A binder for this site on the YdhG-like domain-containing protein from Anaerorhabdus furcosa had to suit a chemically mixed surface. Tyrosines, a tryptophan and small aliphatic side chains lay among lysines, an arginine and an aspartate, across strands and their adjoining loops. The problem was to cover the nonpolar patches without leaving nearby charges and backbone groups short of partners.

Target sequence: MHTVDHYLESLKGIRKNRLEEVVDYIRTKYPHVEESCSLSPKWNYPTFKTGDNYVALASVKNYISIHFGRYGATKIIGERNPKIQTKVGCVNIKDKDEWPIEDIQKAIDFTLR

Starting nanobody (VHH), numbered sequentially along the chain, as is the target: QVQLQESGGGLVQAGGSLRLSCAASGRTSSIFEMGWFRQAPGKEREFVATISWSGGSTYYTDSVKGRFTISRDNAKNTVYLQMNSLKPDDTAVYYCAAFVMVENDDGEPDMEAYWGQGTQVTVSS

Predicted structure:
């Protein structure tokens, strides 16, 4: 059984703290989005969907990767945070990077609203 | 792993219409969004419109709202951009894009954009 809570329980330290903060935000502001721990058949990561748009949260080897299923969301983060690796559909945030929670929340709002 | 083929560009007088098409092939099950971008001479490529892969959500840059419509064929794997009330400022090479979830070298989820070769739209005054 792969739940978002089970995934979070498997994490430690800064990875856990950062992802719990994001999950709490989504659950509080978007309590009716479809929540699963299945980004795809291959990857069991927290995923929050409204219609065709989604946000997914992955703690991977070198960073937290936040995926946004709506074009333009990552620019909201990247415009003010040039040191954070920003791709077309995800941002990759290393443990040593500052955690731009306000901009992350704005990108989530853009994607899920 | 995704290939995009655009068509439908051309020369048109201001006020006229064109319909662009983009056919996607290859690993299309990994696409989560498709769209149209454009690049005028000497300018950066800019966002025009996107549509979610299932066709439920559409988004447009402000300058084309009410004039352009992005849509998806029910036969699948093709997106369209209907361009009405064309203006000389719409002159650009139009690129189709697909935003795709991929696997990186460590087996982790990642994101890539695939681009078509572009189709020229020229709007004469």
């Amino acid at each position: 059984m792969h739940t978002v809570d089970h995934y979070l329980e498997s994490l430690k330290g800064i990875r856990k703290n950062r992802l719990e903060e994001v999950v709490d935000y989504i659950r509080t502001k978007y309590p009716h989005v479809e929540e699963s721990c299945s980004l795809s058949p291959k990857w069991n990561y927290p995923t929050f969907k409204t219609g065709d748009n989604y946000v997914a949260l992955a703690s991977v080897k070198n960073y937290i990767s936040i995926h946004f299923g709506r074009y333009g969301a990552t620019k909201i983060i990247g415009e003010r945070n040039p040191k954070i690796q920003t791709k077309v559909g995800c941002v990759n945030i290393k443990d040593k990077d500052e955690w731009p929670i306000e901009d992350i929340q704005k990108a989530i709002d853009f994607t899920l609203r | 792993q995704v290939q995009l083929q655009e068509s439908g560009g051309g020369l048109v007088q201001a006020g006229g219409s064109l319909r662009l098409s983009c056919a996607a092939s290859g690993r299309t099950s990994s696409i989560f969004e498709m769209g149209w971008f454009r690049q005028a001479p000497g300018k950066e490529r800019e966002f025009v419109a996107t549509i979610s892969w299932s066709g439920g959500s559409t988004y447009y840059t402000d300058s084309v709202k009410g004039r352009f419509t992005i849509s998806r064929d029910n036969a699948k794997n093709t997106v369209y951009l209907q361009m009405n009330s064309l203006k000389p400022d719409d002159t650009a090479v139009y690129y189709c894009a697909a935003f795709v979830m991929v696997e990186n070298d460590d087996g982790e989820p990642d994101m890539e954009a695939y681009w078509g070769q572009g189709t020229q739209v020229t709007v004469s005054s």

None of these binders was made or assayed, and all structures and binding effects are computed predictions. Each variant was compared with the baseline, the best design up to that point.

The first variant, Y59L/P109G, had lower predicted affinity than the starting design. In CDR2, Y59 had hydrogen-bonded to target N53 and rested against target R70; leucine lost the bond and only grazed the surface. In CDR3, P109 had nestled among target L39, W43, Y45 and H67, whereas glycine offered just a backbone hydrogen bond to Y45. Either loss could have been responsible, and neither change was kept.

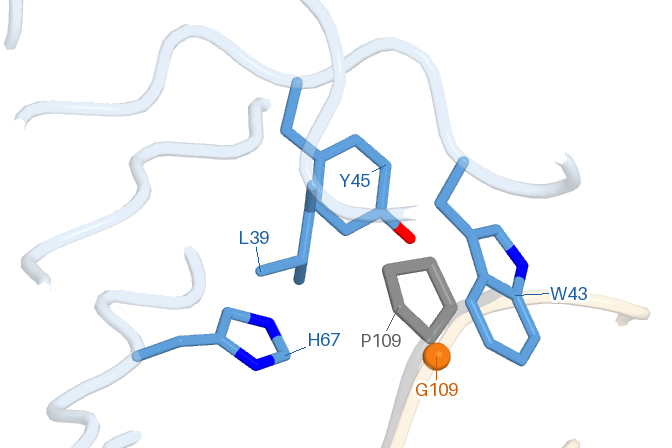
P109G near target L39, W43, Y45 and H67, with the old side chain gray, the new one orange and target residues blue. Each close-up shows one of several predicted models, with close polar atoms joined by dashes; a bond that most other predictions lack is treated as absent in the text.

F32E raised predicted affinity and became the baseline. This CDR1 phenylalanine had leaned on target G69, while glutamate hydrogen-bonded to target Y54. A carboxylate is a good partner for a tyrosine hydroxyl, which probably explained the gain, although some packing by binder T50 and M111 was lost.

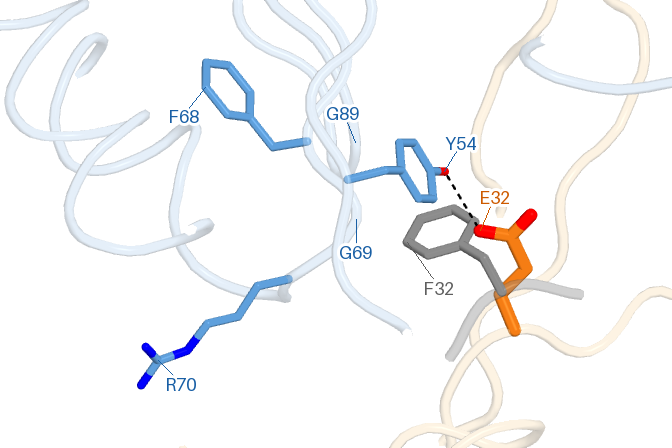
F32E with target Y54, F68, G69, R70 and G89.

With S52R/M101L, predicted affinity rose again, and both changes were carried forward. In CDR2, serine had only rested against target D52. The longer arginine, rich in hydrogen-bond donors, lay along target D52 and G69, bonded to their backbones and also reached N53. In CDR3, leucine kept methionine's contact with target W43 but lost L39. The arginine had the more obvious new interactions, but the two contributions were not separated.

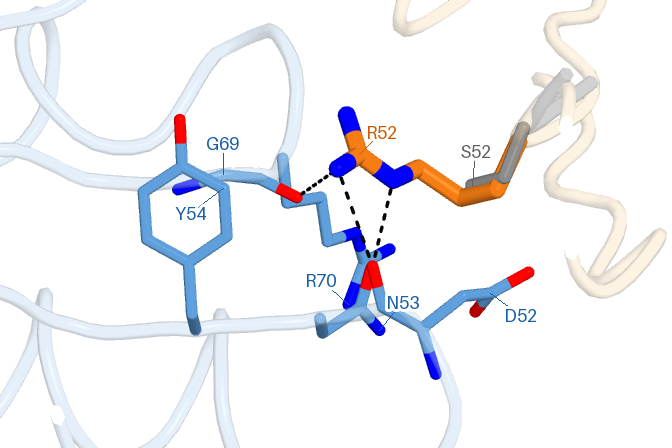
S52R with target D52, N53, Y54, G69 and R70.

E32F/G55H gave much lower predicted affinity and was discarded. In the baseline, E32 had bonded to and lain against target Y54, and the backbone of G55 in CDR2 had bonded to target D52. The variant could not be placed reliably on the target, so its contacts could not show which change mattered.

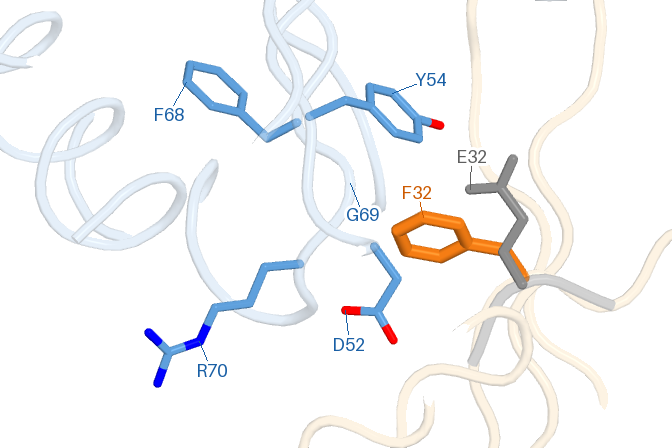
E32F, with the variant overlaid on the earlier design's pose, beside target D52, Y54, F68, G69 and R70.

For E108G, predicted affinity fell steeply, leaving the baseline in place. The CDR3 glutamate had hydrogen-bonded to target Y45 and covered V60; glycine merely brushed W43. Binder D106 and D110 found new contacts, but E32, F47 and F99 lost packing against target Y54, Y71 and V88, respectively. Removing the side chain and freeing the backbone may have unsettled the interface well beyond this position.

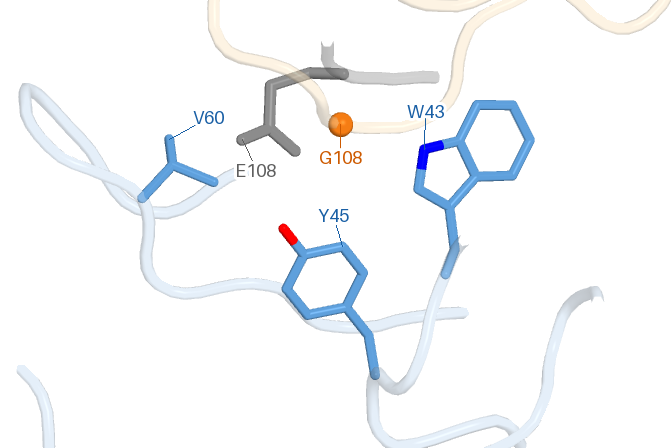
E108G with target W43, Y45 and V60.

L101P also ended far below the baseline in predicted affinity and was dropped. Leucine had sat against target W43, but with proline no dependable binding arrangement emerged. Proline restricts the backbone and removes an amide hydrogen, so it may have distorted CDR3.

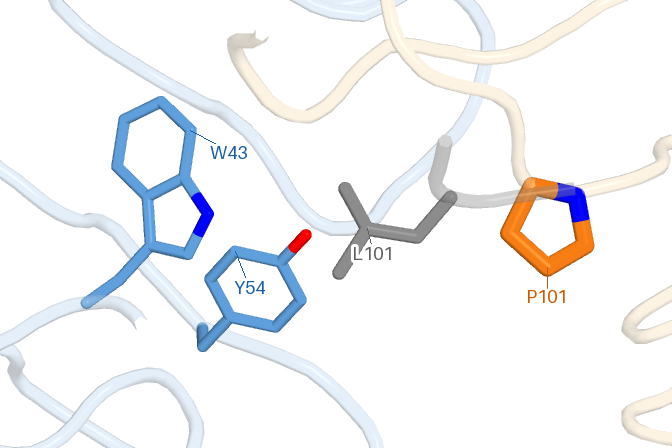
L101P with target W43 and Y54.

E32F, this time alone, sharply lowered predicted affinity and was rejected. Phenylalanine could not supply the hydrogen bond to target Y54, and the binder's placement again became uncertain. This reversal was thus enough to account for the E32F/G55H result. Since the starting design had accommodated F32, the dependence on glutamate may have grown once R52 and L101 were present.

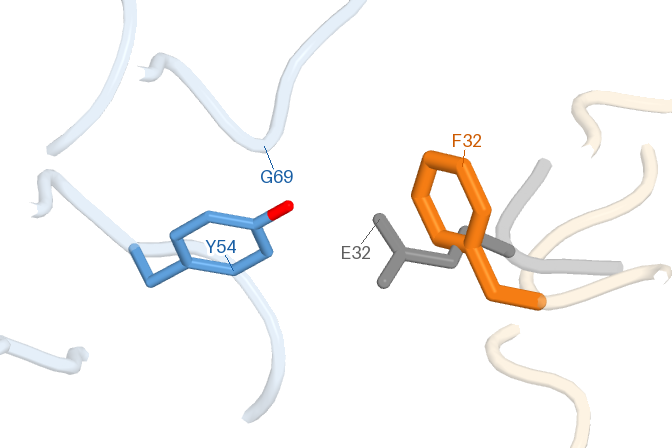
E32F with target Y54 and G69.

M111S brought higher predicted affinity and joined the baseline. The CDR3 methionine had lain over target V88 and G89. Serine hydrogen-bonded to the backbone of G89 and fitted against G89 and C90, suggesting that a small polar group suited this stretch better than a long nonpolar one. Nearby, binder L101 picked up target L39, binder A113 met V88, and binder E108 traded its bond to Y45 for one to the K61 backbone.

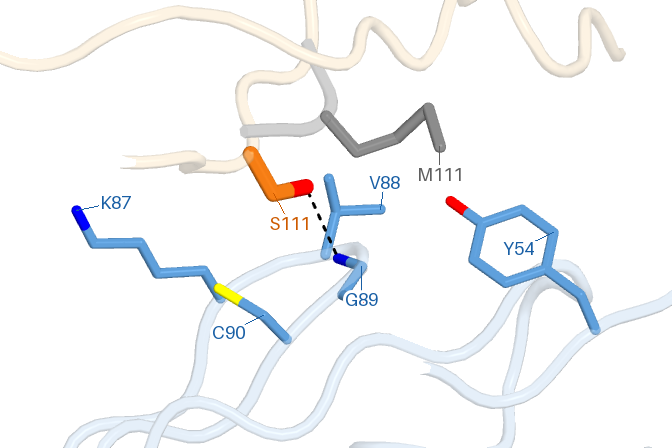
M111S with target Y54, K87, V88, G89 and C90.

E108D left predicted affinity about level and was not adopted. The shorter aspartate still touched target V60 but lost the bond to the K61 backbone. That bond therefore seemed dispensable when an acidic side chain remained against V60.

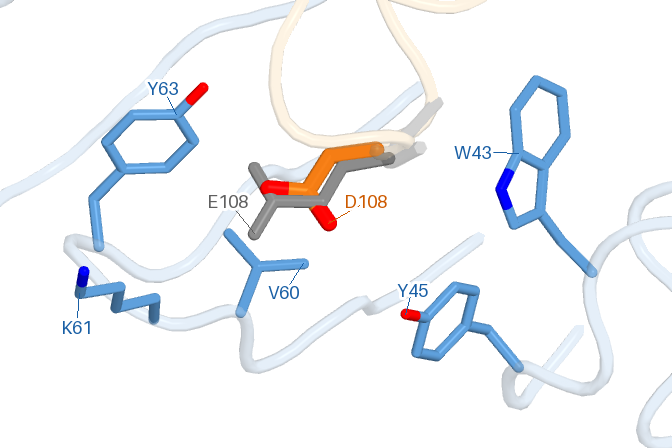
E108D with target W43, Y45, V60, K61 and Y63.

The pair G55N/E103D produced a large drop in predicted affinity and was set aside. In CDR3, aspartate preserved glutamate's salt bridge to target K42 and its contact with W43. In CDR2, N55 touched target D52, but the backbone bonds to D52 from binder positions 55, 56 and 57 all disappeared. Disruption of that turn was the likelier cause, though neither change was tried alone.

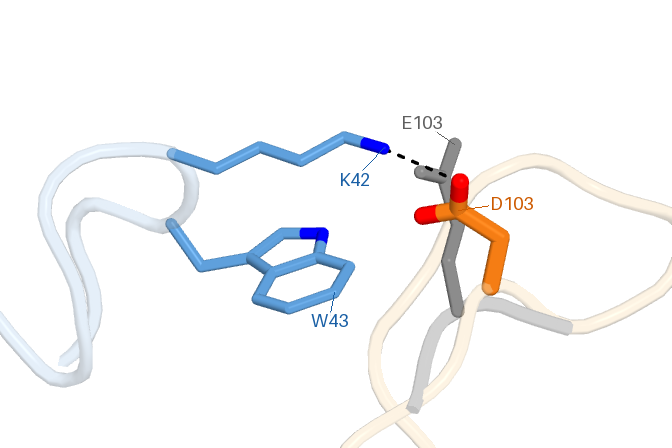
E103D with target K42 and W43.

P109L lowered predicted affinity, so proline stayed. Leucine reached the same target residues, L39, W43, Y45 and H67, but lost the backbone bond to H67. Binder L101 and G107 also lost their interactions with target W43. Together with the earlier glycine variant, this suggested that proline's compact ring both filled the pocket and shaped the loop around it.

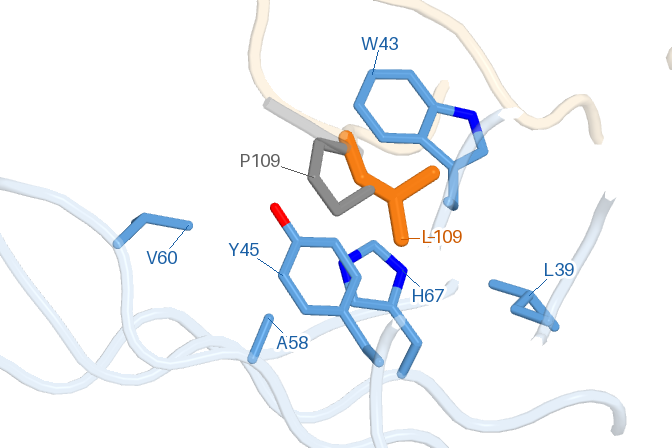
P109L with target L39, W43, Y45, A58, V60 and H67.

S57D made little difference to predicted affinity and was not retained. The CDR2 serine had bonded to target D52 through both backbone and side chain. Aspartate, with the same charge as D52, made no lasting contact, and binder G56 lost its bond too. Binder R52 gained a salt bridge to target D52 and a bond to N53, which may have compensated.

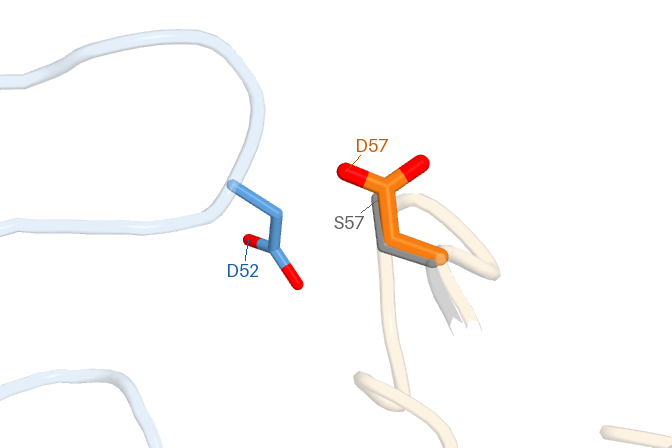
S57D with target D52.

Predicted affinity for L101M/E108I was lower, and the baseline stood. Methionine touched target L39 and W43 as leucine had. Isoleucine still covered target V60 but gave up the charge and the K61 backbone bond, while binder S111 lost contact with target C90. Because E108D had shed the same bond without evident cost, the missing carboxylate or the branched shape was a more plausible cause, though L101M could also have contributed.

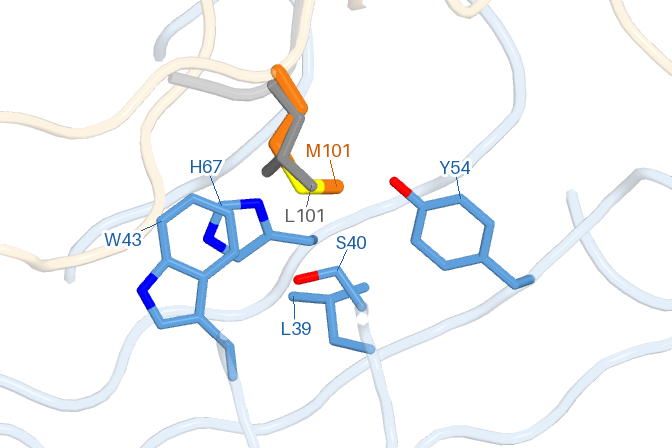
L101M with target L39, S40, W43, Y54 and H67.

D110N was essentially neutral for predicted affinity and went no further. The CDR3 aspartate had formed a salt bridge with target K87, whereas asparagine only skimmed that lysine and its neighbors. The ion pair apparently added little, as often happens when water competes for both charges.

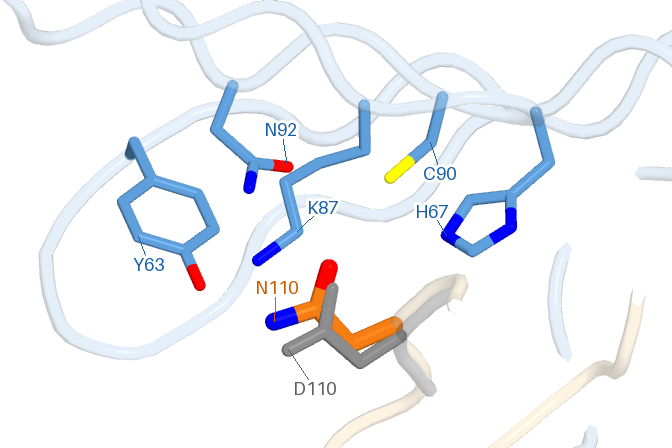
D110N with target Y63, H67, K87, C90 and N92.

R52L/D106E roughly matched the baseline in predicted affinity without replacing it. Leucine lost arginine's bonds to the backbones of target D52 and G69 and instead rested against D52 and N53. In CDR3, either acid at position 106 was only marginally in contact with target K61. Binder E33 gained contact with target R70 as binder T50 lost Y71. Surface coverage at position 52 may thus have mattered as much as arginine's hydrogen bonds.

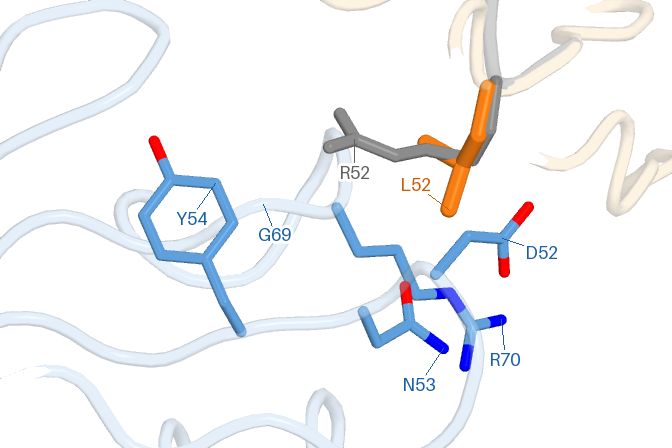
R52L with target D52, N53, Y54, G69 and R70.

L101P, now in the S111 background, again reduced predicted affinity greatly and was not kept. Leucine had by then been touching both target L39 and W43, and proline once more left the binding mode unresolved. The repeat supported the idea that this part of CDR3 could not accommodate proline.

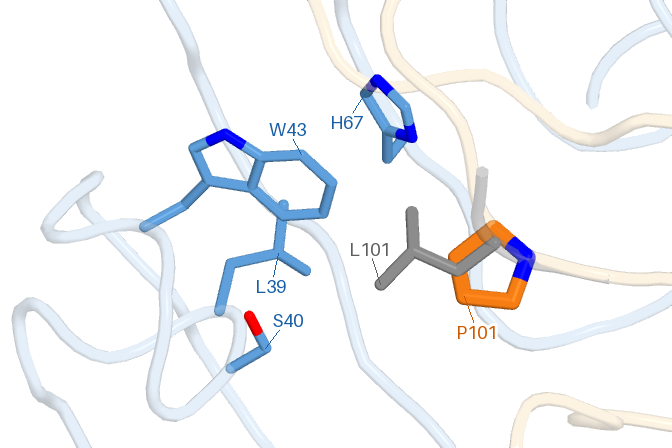
L101P, with the variant overlaid on the earlier design's pose, beside target L39, S40, W43 and H67.

After G55R/Y59D, predicted affinity was about unchanged, as was the baseline. R55 kept the backbone bond to target D52 and lay against G51 and D52, so glycine was not obligatory. D59 exchanged tyrosine's bond to target N53 and packing with R70 for a salt bridge to R70. Binder R52 gave up its bonds to the target backbone and bonded to N53, coming close to the like charge of R70. These gains and losses may have canceled.

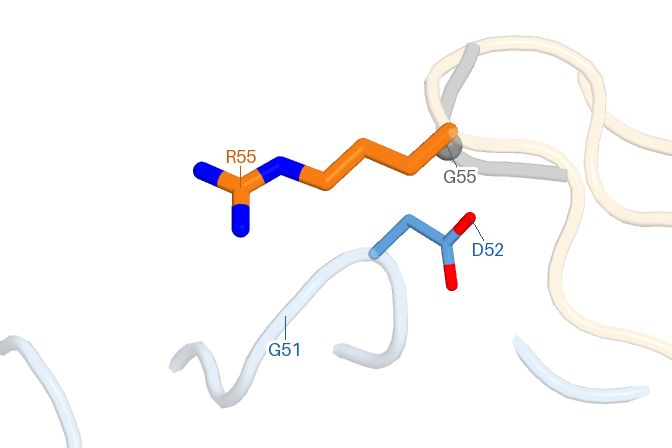
G55R with target G51 and D52.

The best design overall carried F32E/S52R/M101L/M111S. Its predicted affinity was far higher than that of the starting nanobody, and its interface was modelled with confidence.

Final sequence: QVQLQESGGGLVQAGGSLRLSCAASGRTSSIEEMGWFRQAPGKEREFVATIRWSGGSTYYTDSVKGRFTISRDNAKNTVYLQMNSLKPDDTAVYYCAAFVLVENDDGEPDSEAYWGQGTQVTVSS

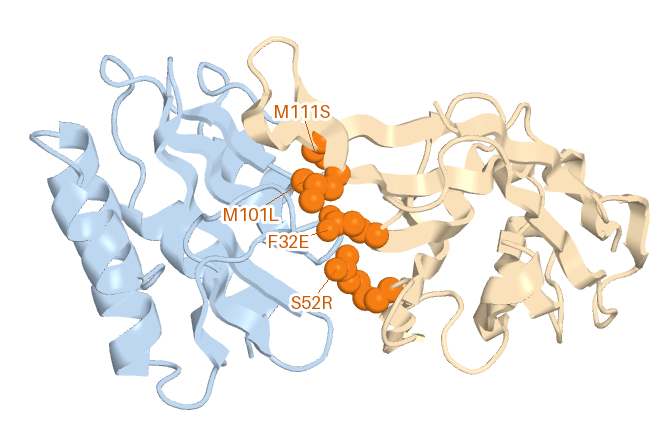
The whole final complex, with the target pale blue, the binder pale orange and side chains that differ from the start as orange spheres.

For this target, the predictions favored glutamate at binder position 32 to meet target Y54, and a small hydrogen-bonding serine at 111 against target G89. The target's L39 and W43 patch was best served by an aliphatic residue such as leucine at 101 and by proline at 109, with an acidic side chain at 108 over target V60. Around target D52, they favored a CDR2 turn that kept backbone hydrogen bonding, with arginine or leucine at 52. Binder E33, F37, F47, T50 and F99 surrounded target Y71, and binder E103 paired with target K42, but none of these was varied alone. Positions 57 and 110 appeared more forgiving. The clearest changes to avoid were a return to phenylalanine at 32, proline at 101, glycine at 108, leucine at 109 and the combination G55N/E103D.